# Mutational analysis of a nanobody against a bacterial thioredoxin-like protein

A tyrosine in the last helix of the target, a bacterial thioredoxin-like fold domain-containing protein, lay at the centre of the site covered by the starting nanobody. All structures and effects on binding were computed, and none was measured.

Target sequence: MKILVFSKKDISVIEENYLKDFYDTLQRDNYEVVPVDTEEVDGIAKAEIYDIYSTPSVVVTTNDGTFIQGWKGEIPPLSEVKYYLLT

Starting nanobody, numbered sequentially along the chain: QVQLVETGGGLVQAGGSLRLSCAASGNIFSIQVMGWYRQAPGKQRELVAAISSDGRTVYADSVQGRFTISRDNAKNAVYLQMNSLTPEDTAVYFCNALELTRGGPVKLYHYWGQGTQVTVSS

Here is the predicted structure of the unmutated complex.
Amino acid sequence: MKILVFSKKDISVIEENYLKDFYDTLQRDNYEVVPVDTEEVDGIAKAEIYDIYSTPSVVVTTNDGTFIQGWKGEIPPLSEVKYYLLT
Amino acid sequence: QVQLVETGGGLVQAGGSLRLSCAASGNIFSIQVMGWYRQAPGKQRELVAAISSDGRTVYADSVQGRFTISRDNAKNAVYLQMNSLTPEDTAVYFCNALELTRGGPVKLYHYWGQGTQVTVSS
């Protein structure tokens, strides 16, 4: 499974620190975390695929990109994300 | 097509313990994850703990080290041992199951119990 994290480059220090903690924790646990820059062409295309219209957002997908669960406009607690990774 | 029945809720003093049980029945072949959510008055439902069929676990930060989830796959049952309870643990606790469909596209379905009240007095 993959964890897509949708964000912009120009974000607040608070948001940046929260996202860094989120990434560091998931990567330490060997999850595939995919940062998606919504200001880049590929990131815009991914955001459209998963109906992401605000940032930050998190989406869990299968390895082939099938949607499993999403949190739009927020970074959820890590346990909420890991719940779906137990599949 | 999955039914979840919770038992074990009640009133307990702060510092006390409770054990919740949940049994699953029906079309349970595709159940991958079982667990517990809770909802306090005026708050959103939140994950407490979950366990996969192969024994991997997840806990909310607020319960880590105090609560233990376990699973009996033969009975399709999940248990939550809740220790060192505080009034902040007061909520309706809902059993939850997560199903993956087989064949065709992958889809996830949530199943919910009716909930059991846990009240922790100071």

Target Y83 was surrounded by binder V33, Y37, L47, A50, L98 and H110, and formed a hydrogen bond with binder N96. Binder L47 and V58 covered the helix around target S79, while binder L108 and H110 met target Y84. Each trial mutated the working design, the best design up to that point, and was compared with it.

## 1. A50P+I51L

Checked in silico, A50P+I51L looked like a downgrade and was discarded. In CDR2, binder A50 had rested against target Y83, but the nanobody adopted a different pose, with P50 against target V41 and I44. Position 51 lost its marginal contact with target L86. Proline restricts the backbone and may have distorted this segment, although its effect was not isolated.

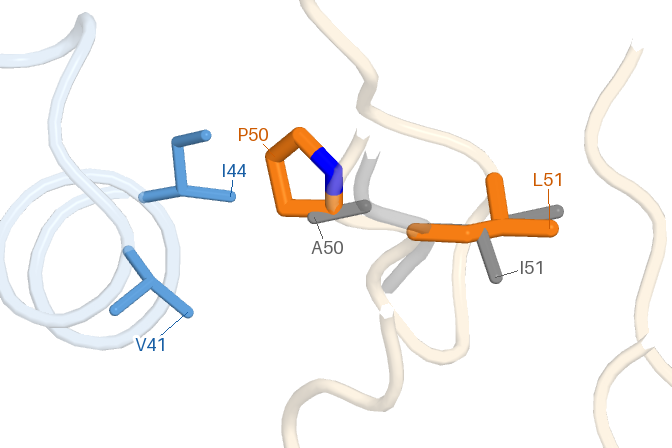
A50P+I51L near target V41 and I44, with the old binder laid onto the new pose, old side chains in gray, new ones in orange and target residues in blue. Dashes in these pictures mark polar contacts in a single prediction; the discussion ignores those that don't recur across predictions.

## 2. S52M+L98I

The predicted binding outlook for S52M+L98I was strongly negative, and the starting design was retained. Binder S52 had grazed target L86, and L98 in CDR3 had packed against target Y83, Y84 and T87. The variant could not be placed reliably, so the longer methionine and the differently branched isoleucine both remained possible causes.

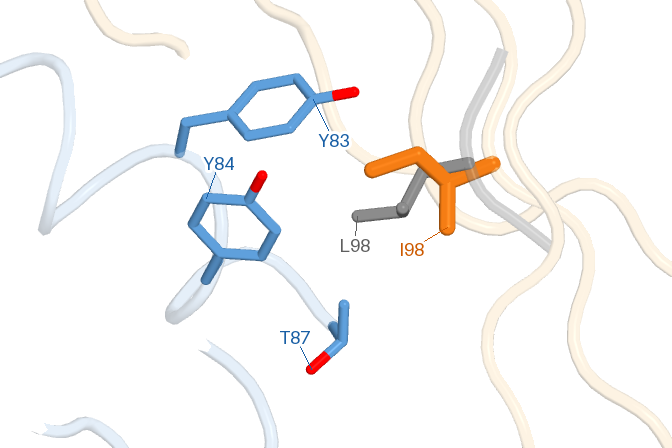
L98I beside target Y83, Y84 and T87, with the variant laid onto the earlier pose.

## 3. S52L+T57I

For S52L+T57I, computed affinity showed a large decline from the working design, and the pair was rejected. No dependable pose emerged. Binder T57 had made no stable target contact, whereas S52 lay at the edge of target L86. Together with trial 2, this suggested that a larger hydrophobic side chain did not suit position 52.

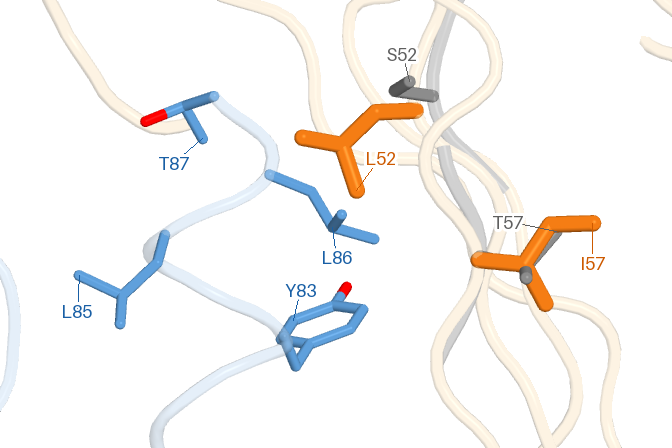
S52L+T57I superimposed on the earlier pose, with target Y83, L85, L86 and T87.

## 4. N96M+L98S

The N96M+L98S variant was predicted to bind worse and was dropped. Binder M96 packed against target Y83 where N96 had made a hydrogen bond, while S98 gave up the packing of leucine and, along with binder H110, hydrogen-bonded to that tyrosine. Binder V33 lost target T87, binder Y37 lost target Y83, and the binder L47 backbone lost its bond to target E80. The new polar contacts apparently did not make up for these losses.

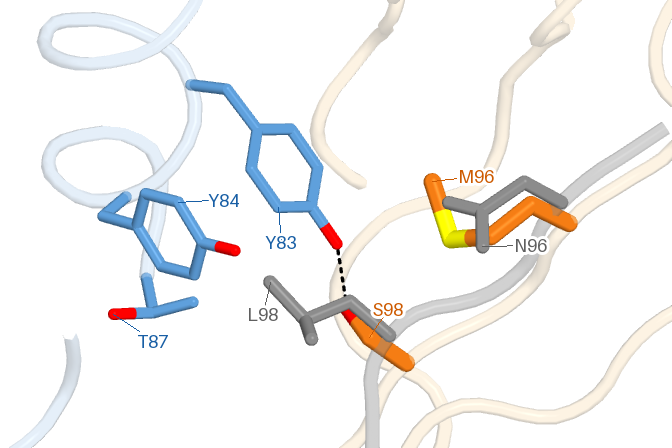
N96M+L98S with target Y83, Y84 and T87.

## 5. V33I+S52N

V33I+S52N raised the predicted affinity and became the working design. In CDR1, the slightly larger I33 kept the contacts of valine with target Y83, L86 and T87. Binder N52 packed against target L86 and hydrogen-bonded to its backbone, where serine had scarcely reached. The longer reach of the amide plausibly helped, although I33 may also have contributed. Binder L98 lost its contact with target T87.

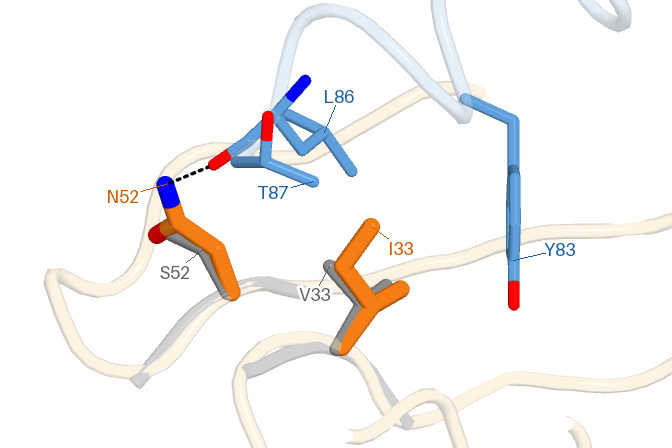
V33I+S52N with target Y83, L86 and T87.

## 6. Y59F+L98I

In silico, Y59F+L98I looked like a severe downgrade and was not kept. Binder Y59 had only brushed target S79, while L98 had lain against target Y83, and the variant had no reliable placement. This second loss involving L98I suggested that branching close to the backbone fitted poorly there, though the mutation was never tested alone.

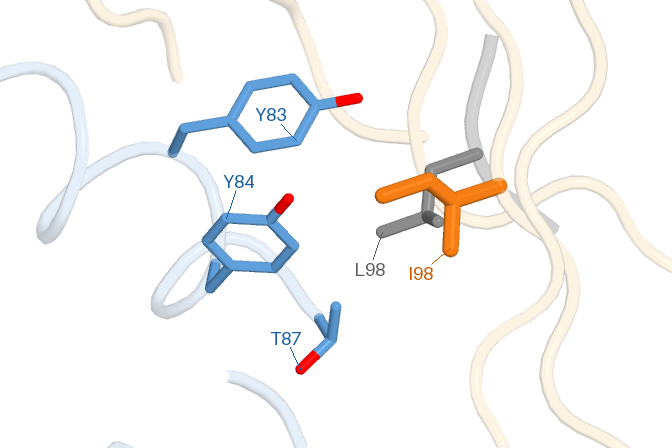
L98I with target Y83, Y84 and T87.

## 7. V58W+N96K

The computed outlook for V58W+N96K was strongly unfavorable, and both mutations were discarded. Binder V58 had sat against target S79, K82 and L86, and N96 had hydrogen-bonded to target Y83. The variant's pose was too uncertain to interpret. Tryptophan may have crowded the helix, or lysine may have brought an unpaired charge against the tyrosine.

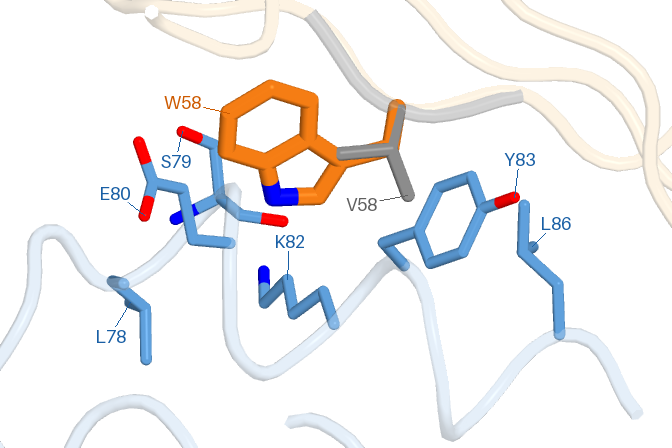
V58W laid onto the earlier pose, near target S79, K82, Y83 and L86.

## 8. I33L+R102E

With I33L+R102E, predicted affinity fell far below that of the working design, which was retained. Binder I33 had contacted target Y83, L86 and T87, whereas R102 had only skimmed target T87. No credible complex was obtained. Either the altered shape at position 33 or the charge reversal in CDR3 could have been responsible.

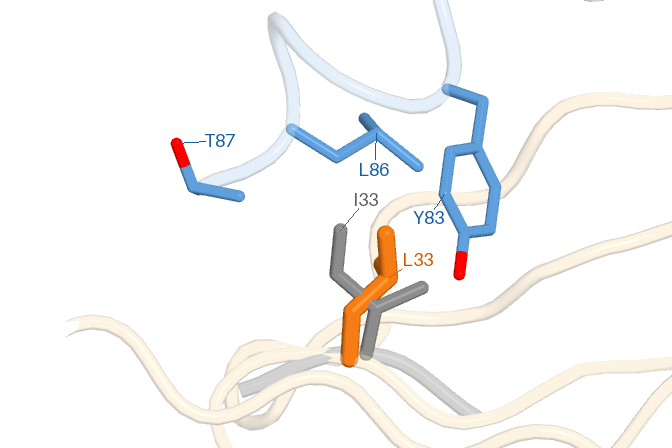
I33L with target Y83, L86 and T87.

## 9. N52Y+R56Y

The N52Y+R56Y variant was modelled as a far weaker binder and was dropped. Both original residues had packed against target L86, with binder N52 also bonding to its backbone. The variant found no well-defined pose. The tyrosine rings may have been too bulky for the end of the helix, and the hydrogen-bonding amide was gone.

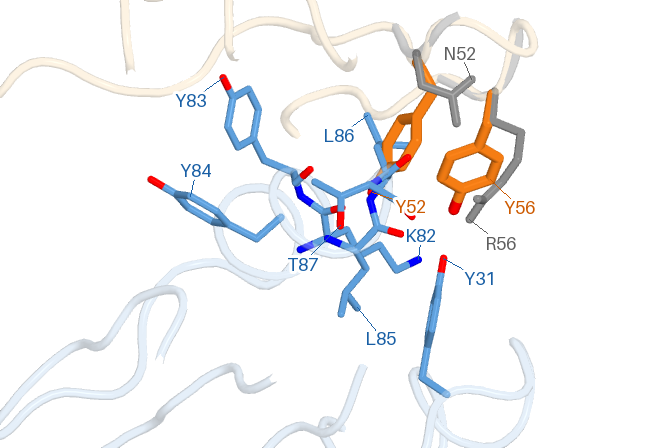
N52Y+R56Y superimposed on the earlier pose, with target Y31 and K82 through T87.

## 10. A50F+V106I

Relative to the working design, A50F+V106I sharply lowered the expected affinity and was rejected. Binder A50 had sat directly against target Y83, while V106 had made only glancing contact with target T62 and I68. The variant could not be positioned with confidence. A phenyl ring in the space of a methyl group seemed the likelier cause.

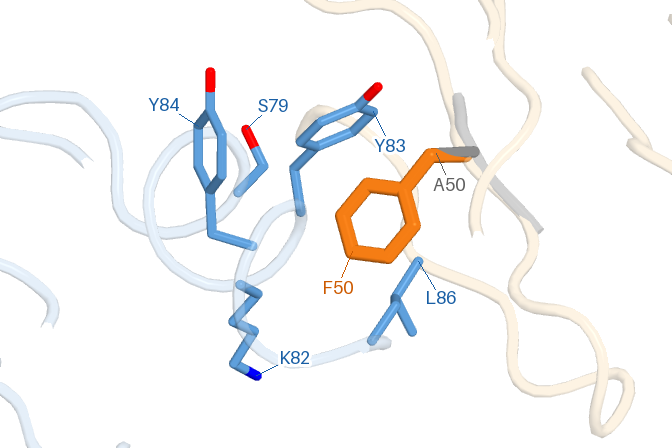
A50F laid onto the earlier pose, with target S79, K82, Y83, Y84 and L86.

## 11. S53R+L100V

Checked computationally, S53R+L100V looked like an upgrade, and both mutations were carried forward. Binder position 53 made no lasting target contact as either serine or arginine, and the smaller V100 packed against target T87 as leucine had. The contacts did not explain the gain.

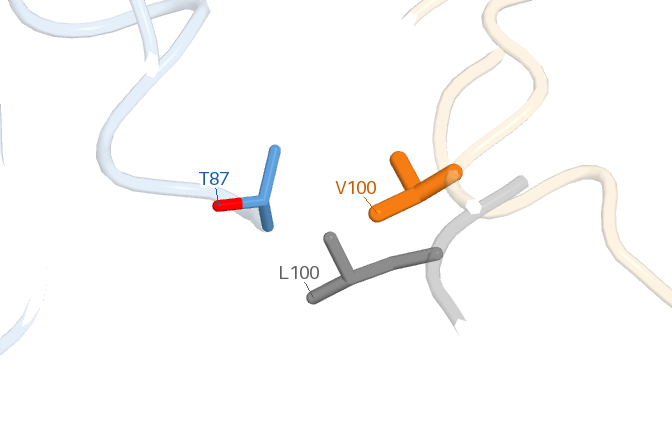
L100V with target T87.

## 12. G104F+L108W

The predicted binding outlook for G104F+L108W was negative, and the pair was set aside. Binder W108 kept the contacts of leucine with target I68 and Y84 and extended to target M1 and T87, while binder V100 lost T87. Binder F104 lacked the faint contact of glycine with target T66, and the binder L47 backbone gained a hydrogen bond to target E80. The large indole may have displaced V100, offsetting its own added contacts.

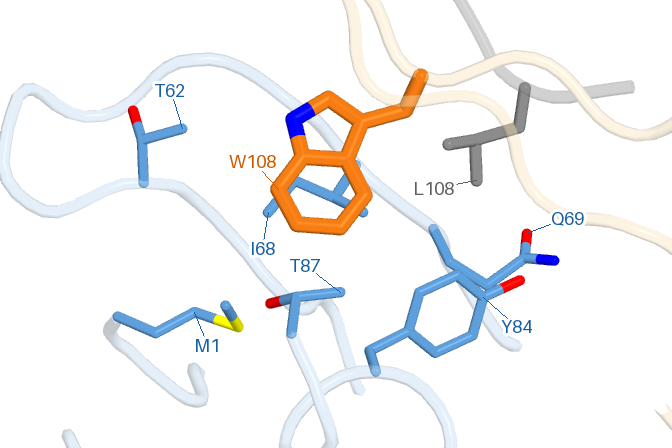
L108W with target M1, I68, Y84 and T87.

## 13. N52K+V100P

For N52K+V100P, computed affinity declined steeply, leaving the working design unchanged. Binder N52 had bonded to the backbone of target L86, and V100 had rested on target T87. No trustworthy pose remained. Lysine may have been too long to reproduce the hydrogen bond, and proline may have reshaped CDR3.

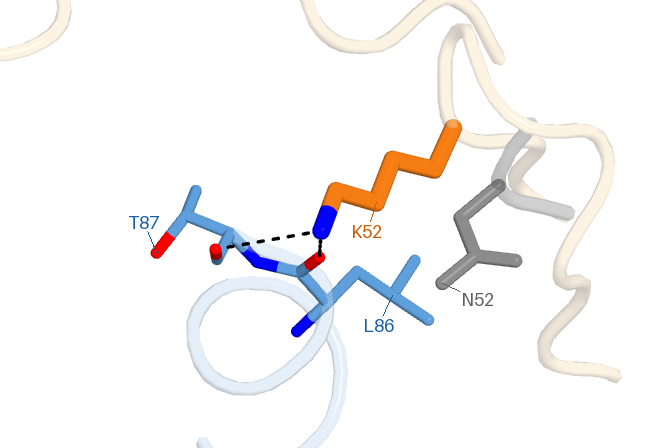
N52K with target L86 and T87.

## 14. L98A+L108W

The L98A+L108W variant was predicted to bind less well and was dropped. Binder A98 still touched target Y83 but no longer reached Y84. Binder W108 kept target I68 and Y84, added T87 and hydrogen-bonded to the I68 backbone, and binder V106 gained contact with target I68. However, binder I33 and V100 both lost target T87. As in trial 12, tryptophan appeared to gain contacts at the expense of other binder residues.

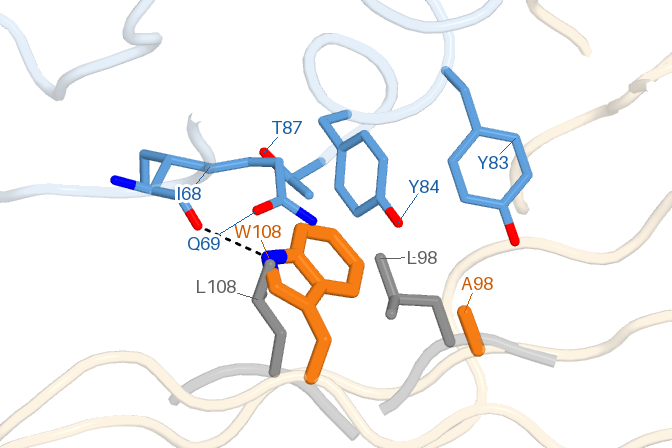
L98A+L108W with target I68, Q69, Y83, Y84 and T87.

## 15. L98N+V106N

L98N+V106N greatly lowered the modelled affinity and was not adopted. Binder N98 retained target Y83 but lost Y84, N106 stayed against target T66, and binder I33 lost target T87. Burying polar amides without new hydrogen bonds is generally costly, which may explain so large a decline from such modest changes in contact.

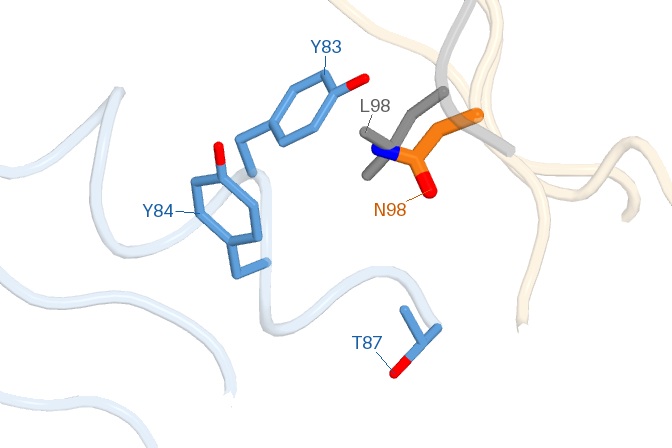
L98N with target Y83, Y84 and T87.

## 16. I33A+R102L

Evaluated in silico, I33A+R102L looked like a major downgrade and was discarded. Binder A33 reached target Y83 but no longer L86 or T87, and L102 lost the light contacts of arginine with target T62 and T87. Binder H110 also stopped packing against target Y83. New contacts from binder Q32, the L47 backbone and V106, to target T87, E80 and T62 respectively, did not compensate. Alanine was probably too small to cover the end of the helix.

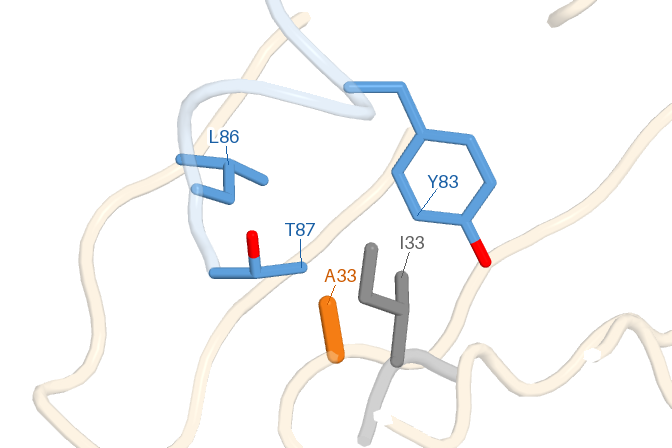
I33A with target Y83, L86 and T87.

## 17. T101R+V106I

The predicted binding outlook for T101R+V106I was positive, and both mutations entered the working design. Binder position 101 had no stable target contact before or after, and I106 lay against target T66 as valine had. The extra carbon may have improved that fit, but the contacts gave no clear explanation. The result pointed to A50F as the source of the loss in trial 10, which also included V106I.

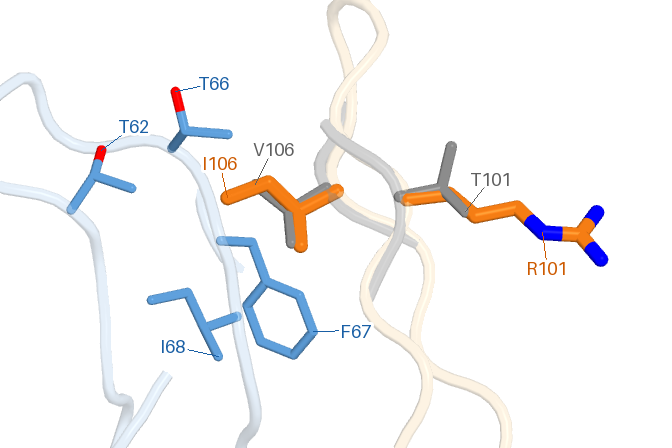
T101R+V106I with target T62, T66, F67 and I68.

## 18. R56N+N96F

With R56N+N96F, predicted affinity dropped far below that of the working design, and the pair was rejected. Binder R56 had been in marginal contact with target L85 and L86, while N96 had hydrogen-bonded to target Y83. The variant had no convincing pose. Phenylalanine could not supply that bond, a possible cause consistent with the losses involving methionine and lysine at this position.

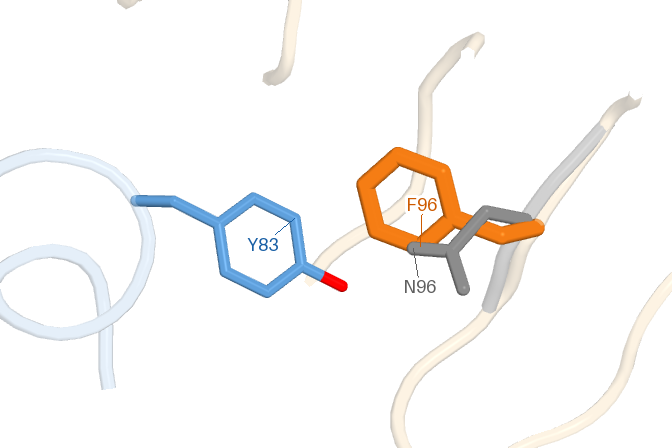
N96F laid onto the earlier pose, beside target Y83.

## Final design and target preferences

The best design came from trial 17 and carried V33I+S52N+S53R+L100V+T101R+V106I. It was predicted to bind far better than the starting nanobody, and its interface was modelled with confidence.

Final sequence: QVQLVETGGGLVQAGGSLRLSCAASGNIFSIQIMGWYRQAPGKQRELVAAINRDGRTVYADSVQGRFTISRDNAKNAVYLQMNSLTPEDTAVYFCNALEVRRGGPIKLYHYWGQGTQVTVSS

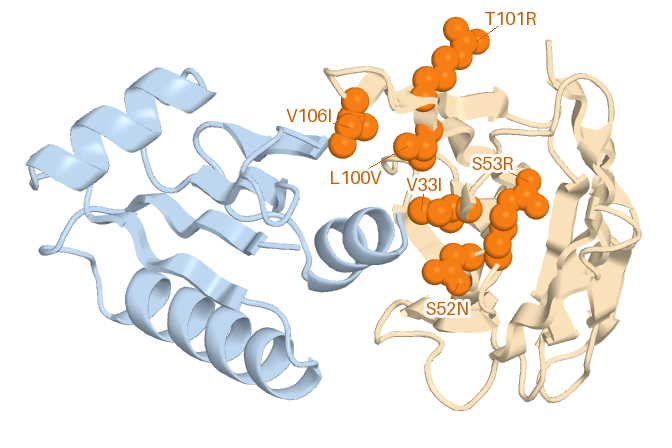
The whole final complex, with the target in pale blue, the binder in pale orange and side chains that differ from the start as orange spheres.

Because mutations came in pairs, the preferences at individual positions remained inferences. The predictions favored a close enclosure of target Y83 by the binder: a small alanine at 50, a hydrogen-bonding asparagine at 96, leucine at 98, and a β-branched isoleucine or valine at 33 that also reached target L86 and T87. Binder L47 and V58 covered the adjoining helix surface, and binder H110 packed against target Y83 while hydrogen-bonding to target Y84.

At the edges of the site, the predictions favored asparagine at binder position 52, bonded to the backbone of target L86. They also favored moderately sized aliphatic side chains in CDR3, with V100 on target T87, I106 on target T66, and L108 on target I68 and Y84. The added arginines at 53 and 101 had no evident contact role.

The predictions disfavored variants with aromatic bulk at binder positions 50, 52, 58, 96 or 108, proline at 50 or 100, hydrophobic residues or lysine at 52, leucine or alanine at 33, or any tested replacement of N96 or L98. Extra contacts did not improve predicted binding when existing packing around target Y83, Y84 and T87 was lost.